Designing a minibinder against ribosomal protein uS11

The site on small ribosomal subunit protein uS11 poses a mixed chemical problem. Exposed aromatic rings lie among polar side chains on its strands, with glycines and basic residues around them, so a binder must cover greasy surface without stranding charges or hydrogen-bonding groups.

Target sequence: MATVKKRKEKKSVYEGNVYIQATFNNTIVTVTDMKGNALSWASSGGLGFRGAKKSTPFAAQSVAETALQKAASYGLREVHVYVKGPGMGRENAIRSIGAMGLRVKSISDVTPIPHNGCRPRKTRRM

Starting binder, 94 residues: MNPEAMFNLIDLIDEKASKLEDRVIAYIDRQGKVTDEEYAEIFKEIDDSRLEILKAVDEINEEKTEEEKAKVVEMGMDEMKARVLKAAEVKMNQ

Predicted structure:
């Protein structure tokens, strides 16, 4: 009855979020549950890419694959994707999610709008 | 859930890790290796970042328990440590 109770219990996360930050200098992929608790974290620097290679499409693919492989043990099947930054690797990182067999339920670009990002837009009528 | 706050945390961790990576690479360029004392100083700087990281985590989701927040902080600090160690490994093998 309790023969497996002492084993480390694996957290199960069926649905989660994937955050892709693709700057000109680095690519970072973070996988979380729906509450924002991190399951895995990978970056091009953490994989040993250096200099300009840290922001290439290949580095971005490698980072995404690494983060999703680390998260796979949680049973992840469905993800919401959030992307920030103009970097060259954002498309490759997104494509890697689908190639890993995960269902992408949504993709949202949260890159700040440069012309209006700093200005409040609320109360314009008064 | 606040995705902008999550990206702010990611930016914070990346910025701090990148500075420490540069520091350890420069140290190896001058000294040929990293001493236990230099690692201890770097890891102390990571540990001193705990409260700043916690502030960023607080912005992600108001419904997180203190235990959940602490785990996210710990993962961010672990990422910084792993990046420093990887940077040193790569540099030493080049």
């Amino acid at each position: 009855m309790a023969t497996v109770k002492k084993r480390k219990e694996k957290k199960s996360v069926y649905e989660g979020n994937v955050y892709i930050q693709a700057t000109f200098n680095n690519t970072i992929v973070t996988v979380t549950d729906m509450k924002g608790n991190a399951l895995s974290w990978a970056s091009s620097g953490g994989l040993g890419f250096r200099g300009a290679k840290k922001s290439t499409p290949f580095a971005a693919q490698s980072v995404a694959e690494t983060a999703l492989q680390k998260a796979a043990s949680y049973g992840l099947r469905e993800v919401h994707v959030y992307v920030k930054g103009p970097g060259m690797g954002r498309e490759n990182a997104i494509r890697s999610i689908g190639a890993m067999g995960l269902r992408v339920k949504s993709i949202s670009d949260v890159t700040p709008i440069p012309h209006n990002g700093c200005r409040p837009r609320k109360t314009r009528r008064m | 859930m606040n995705p902008e706050a999550m990206f702010n945390l990611i930016d914070l961790i990346d910025e701090k890790a990148s500075k420490l990576e540069d520091r350890v690479i420069a140290y190896i360029d001058r000294q040929g290796k990293v001493t236990d004392e230099e690692y201890a100083e770097i890891f102390k700087e990571i540990d001193d970042s705990r409260l700043e990281i916690l502030k960023a985590v607080d912005e992600i989701n108001e419904e997180k328990t203190e235990e959940e927040k602490a785990k996210v902080v710990e993962m961010g600090m672990d990422e910084m440590k792993a990046r420093v160690l990887k940077a040193a490994e790569v540099k030493m093998n080049q």

The binder meets the target mainly through helices 1 and 3 and a loop preceding helix 3. Each design is compared with the parent, the best design so far. All structures and binding effects described here come from computation, and none has been measured.

1. K64M replaces a binder loop lysine that hydrogen-bonds to target N37 and the backbone of K35 and G36. Predicted affinity is lower, and the parent stays. M64 finds no steady partner, the binder shifts, and its E68 loses a salt bridge to target K35. In this parent, the lysine's hydrogen bonds may help hold the pose.

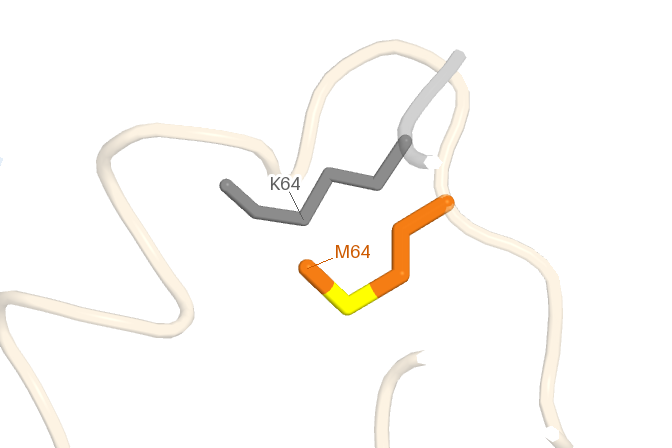
K64M with the old binder overlaid on the new pose, old side chain gray and new orange; target residues, blue in other close-ups, are too distant to draw. Only one of the repeated predictions is pictured each time, with dashes for its possible hydrogen bonds; some don't hold up in repeat predictions, and the text doesn't count them.

2. A82L enlarges a helix 3 alanine that has no steady target contact. The modelled interface improves, and this becomes the parent. L82 rests against target G46, while binder K86 gains contact with target L47. Glycine leaves its backbone exposed, and leucine is probably long enough to cover it.

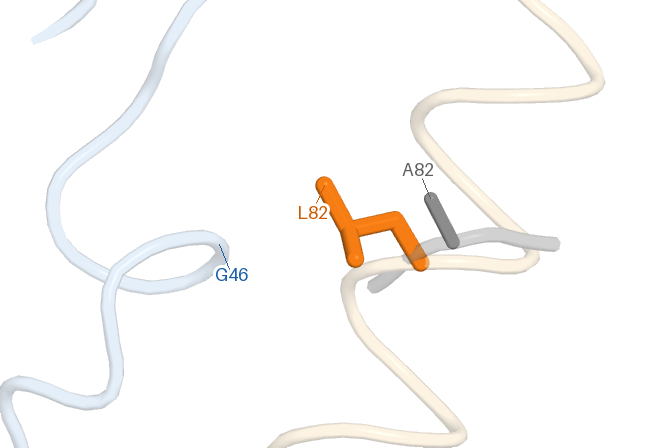
A82L beside target G46.

3. M75T, E79Q and L82Y alter helix 3 together. M75 lies against target A38, L39 and S40, E79 touches W41 and hydrogen-bonds to S43, and L82 covers G46. Predicted affinity is lower, so all are discarded. T75 makes only glancing contact, and Q79 lacks the S43 bond. Y82 of the binder reaches target W41 as helix 1 loses it, suggesting crowding, though no single substitution can be blamed.

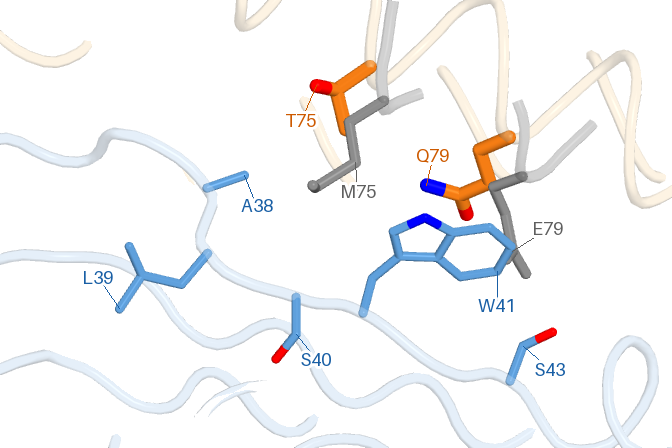
M75T and E79Q with target A38, L39, S40, W41 and S43.

4. E79K alone reverses the charge of the glutamate that meets target W41 and S43. The modelled interface deteriorates sharply, and the parent stands. K79 still touches W41 but cannot accept a hydrogen bond from serine. That loss, and added positive charge facing a basic target, are plausible causes.

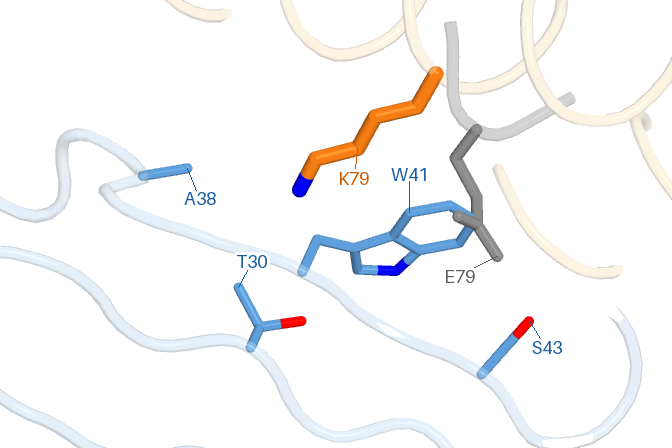
E79K with target T30, A38, W41 and S43.

5. P3A changes a helix 1 proline that leans on target Y82. Predicted affinity is essentially unchanged, and P3 stays. Alanine touches the same tyrosine, so the proline ring seems to offer nothing special.

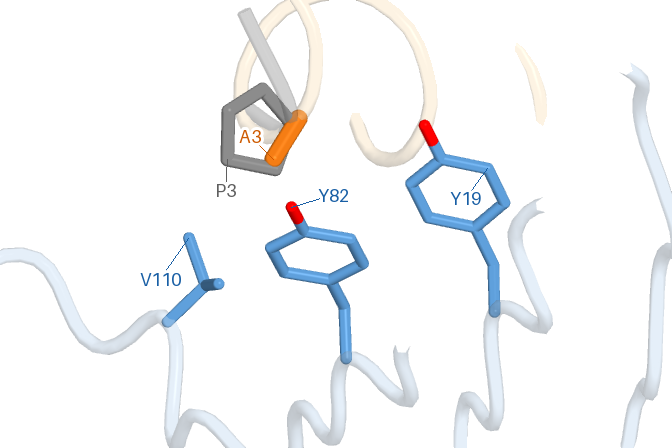
P3A near target Y19, Y82 and V110.

6. D14N, E21R and K86Y come together. In helix 1, D14 hydrogen-bonds to target N26 and E21 forms salt bridges with R50 and K54; in helix 3, K86 lies along target L47 and G48. Predicted affinity is much lower, and the design is dropped. N14 loses the hydrogen bond, Y86 keeps only G48, and R21 puts positive charge beside K54. Turning attraction into repulsion probably hurts, but its share is not isolated.

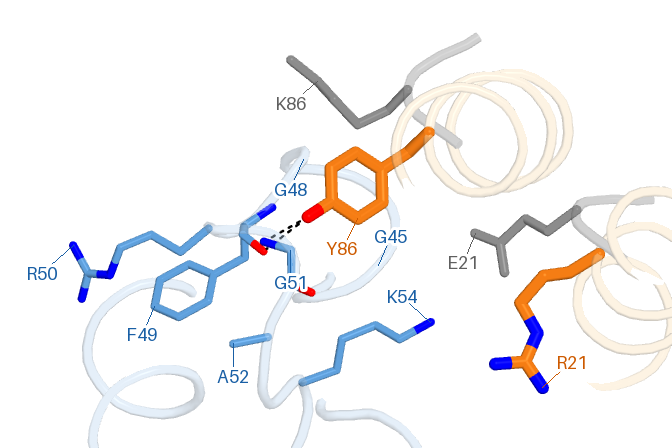
K86Y and E21R around target G48, R50 and K54.

7. E63D, K64N and E79R change a loop glutamate with no steady contact, the lysine bonded to target K35, G36 and N37, and the partner of target S43. The modelled interface deteriorates greatly, leaving the parent in place. D63 remains unengaged, N64 holds only the K35 backbone, and R79 lacks the S43 bond. Given design 4, a positive residue at 79 could explain much of this.

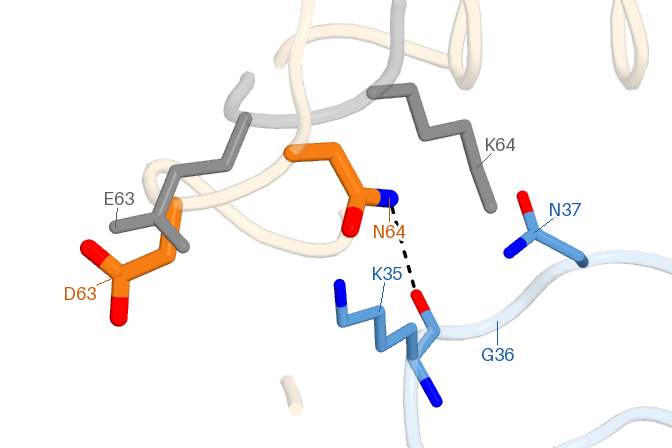
K64N and E63D beside target K35, G36 and N37.

8. R83K and A87T both sit in helix 3. R83 touches target G45, close to the like charge of K54, while A87 grazes R50. Predicted affinity is far lower, and neither is kept. T87 hydrogen-bonds to R50 and K83 makes only faint contacts, but binder E21 loses both salt bridges. The new bond may come at the expense of better ones.

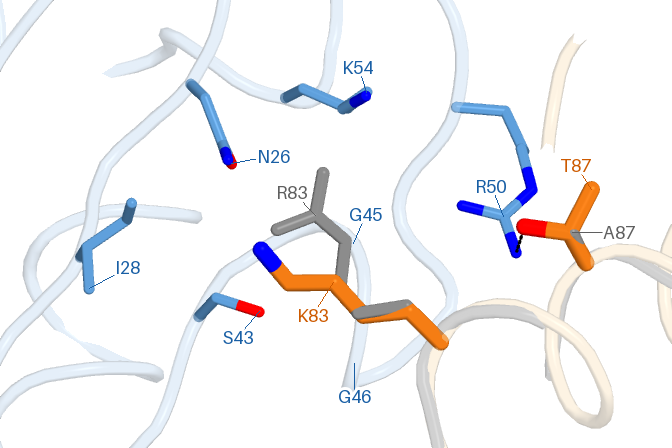
R83K and A87T among target residues including G45, R50 and K54.

9. P3H, M75I and G76A change the proline on target Y82, the methionine over target A38 to S40, and a helix 3 glycine with no steady contact. Predicted affinity is higher, and all three pass into the new parent. H3 contacts and hydrogen-bonds to both Y19 and Y82 of the target, I75 keeps A38, and A76 reaches W41. Histidine suits tyrosines by offering a ring with polar nitrogens, and alanine favors a helix more than glycine does. Either could contribute.

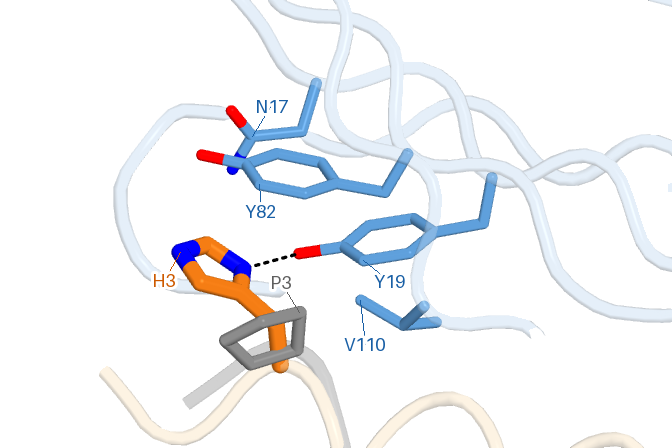
P3H with target N17, Y19, Y82 and V110.

10. E21A and A76I replace the glutamate paired with target R50 and K54 and the alanine against target W41. The modelled interface deteriorates markedly, so the parent stays. Neither new residue has a steady contact. Alanine cannot form salt bridges, and branched isoleucine may not fit where a methyl group did; their effects are not separated.

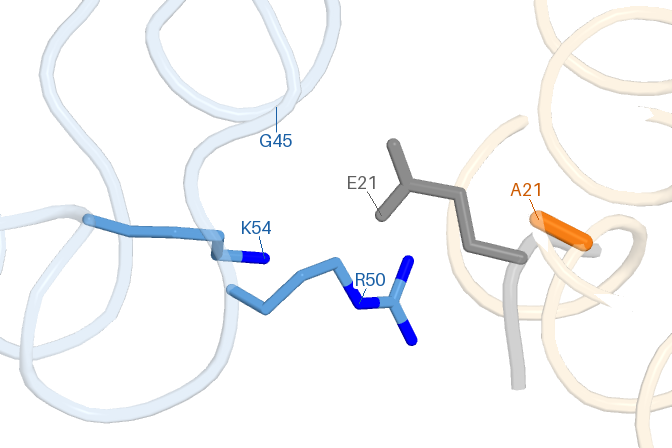
E21A near target G45, R50 and K54.

11. E79M puts an uncharged chain in place of the glutamate at target W41 and S43. Predicted affinity is much lower, and E79 is retained. M79 touches W41, but the S43 bond and the salt bridges of binder E21 disappear. Since a neutral residue also does badly, unwanted positive charge cannot be the whole story at 79: the carboxylate itself appears to matter.

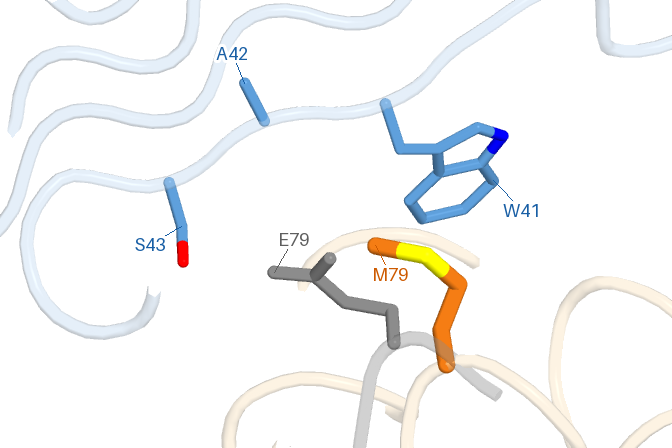
E79M with target W41, A42 and S43.

12. M1I and E68V change the binder's first residue, which touches target G36, and a helix 3 glutamate that touches N37 and pairs with K35. The modelled interface deteriorates severely, and both are discarded. I1 moves to K35, V68 keeps only N37, and binder K64 loses hold of G36. The missing salt bridge is a likely contributor.

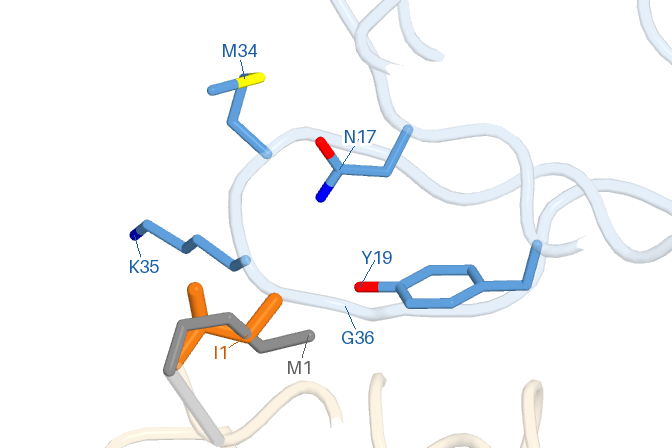
M1I near target N17, Y19, M34, K35 and G36.

13. D11Q and E79I replace the helix 1 aspartate bonded to target Q21 and K84 and the glutamate bonded to target S43. Predicted affinity is far lower; the parent is unchanged. Q11 merely brushes Q21 and forms no salt bridge, while I79 keeps only W41. The result fits the earlier losses at 79, so the cost of D11Q remains uncertain.

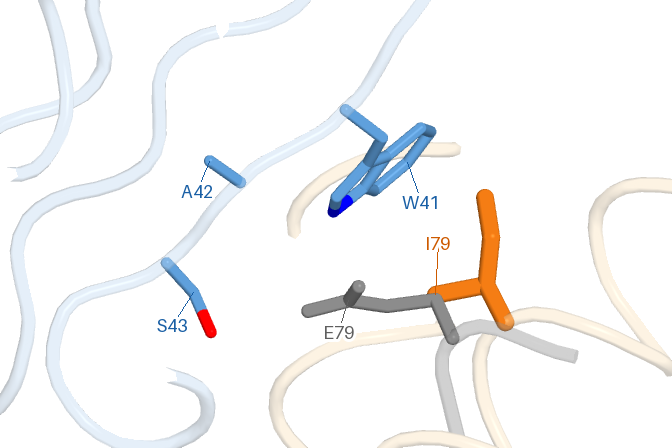
E79I with target W41, A42 and S43.

14. I13V shortens a helix 1 residue on target W41, and K64M again replaces the lysine bonded to target K35, G36 and N37. The modelled interface improves, making this the parent. V13 keeps W41, and M64 now nestles against all three loop residues, with binder E68 still paired to K35. Unlike in design 1, methionine finds a seat, perhaps because I13V or the substitutions inherited since then steady the pose. Neither change can be credited alone.

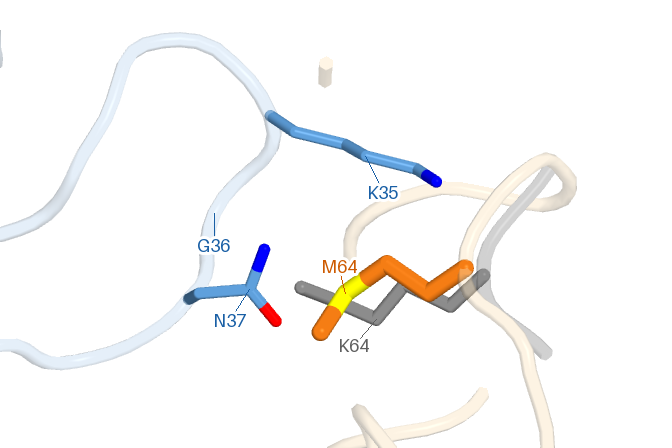
K64M against target K35, G36 and N37.

15. M1F, E63L and V72K act around that same target loop. M1 touches target Y19 and G36, E63 makes a backbone hydrogen bond with K35, and V72 skims G36 to A38. Predicted affinity is much lower, and none is carried forward. K72 gains a hydrogen bond to N37, but F1 trades Y19 for K35 and L63 disengages. Helix 1 also loses contacts, suggesting that the larger side chains disturb the fit.

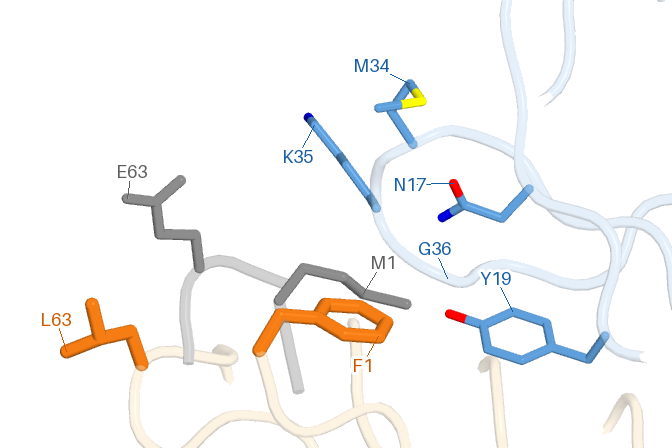
M1F and E63L near target Y19, K35 and G36.

16. E68Q, I75F and A87D alter helix 3 residues that respectively pair with target K35, touch A38 and W41, and graze R50. The modelled interface deteriorates substantially, and the parent stands. F75 adds target L39, but D87 forms no salt bridge with R50, and binder residues 63, 64 and 68 all lose K35. As in design 12, removing the charge at 68 may loosen this loop.

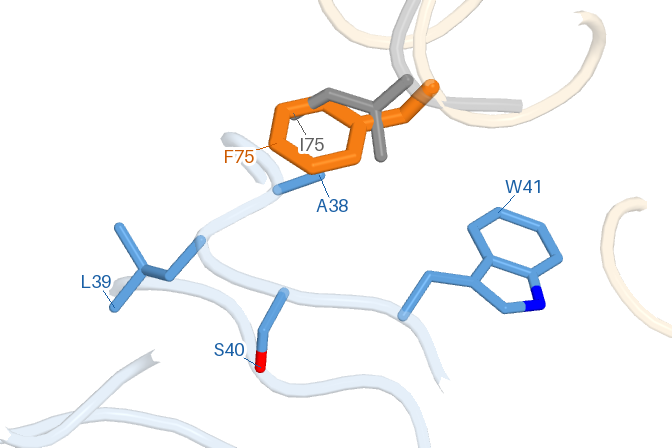
I75F with target A38, L39, S40 and W41.

17. A76S and L82R make polar the residues covering target W41 and G46. Predicted affinity is lower, so both are dropped. S76 scarcely reaches W41, and R82 leaves G46 and lies near the like charge of target K70. Lost nonpolar contact and repulsion probably both count.

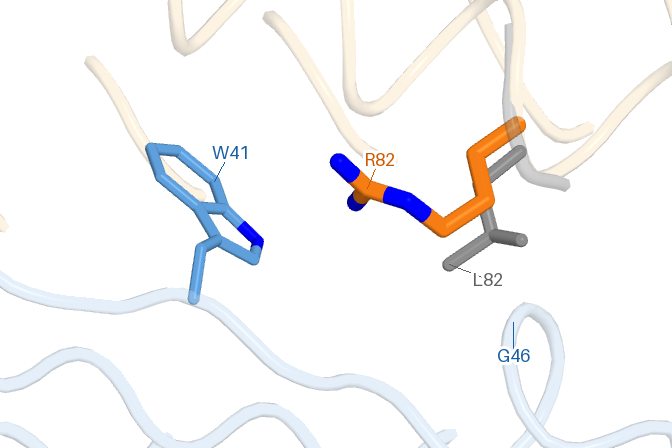
L82R with target W41 and G46.

Design 14 is the best overall, carrying P3H, I13V, K64M, M75I, G76A and A82L. Its predicted affinity is much higher than that of the starting binder, and its interface is modelled with confidence.

Final sequence: MNHEAMFNLIDLVDEKASKLEDRVIAYIDRQGKVTDEEYAEIFKEIDDSRLEILKAVDEINEEMTEEEKAKVVEIAMDEMKLRVLKAAEVKMNQ

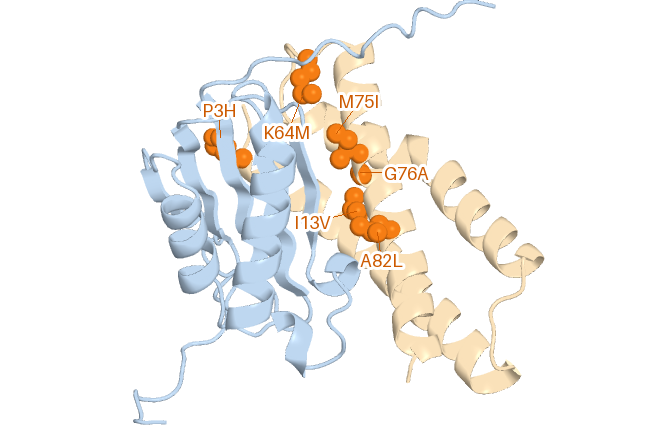
The final complex, with the target pale blue, the binder pale orange and the substituted side chains as orange spheres.

The predictions favor a nonpolar core bordered by well-placed acids. Binder F7, never varied, lies across the target strands bearing Y19 and Y82, and histidine at 3 can hydrogen-bond to both tyrosines. Binder L9, I10, V13, I75 and A76 surround target W41, while leucine at 82 covers target G46. Methionine at 64 suits the target's K35 loop only in some backgrounds.

Among the acids, the case for binder E79 is strongest: it bonds to target S43, and every replacement tried loses that bond. The models also favor keeping D11 against target Q21 and K84, D14 against N26, E21 against R50 and K54, and E68 against K35, although these were changed only in combination. They argue against new positive charge at binder positions 21, 79 and 82, against bulky or polar residues at 76, and against gaining one contact at the cost of established salt bridges.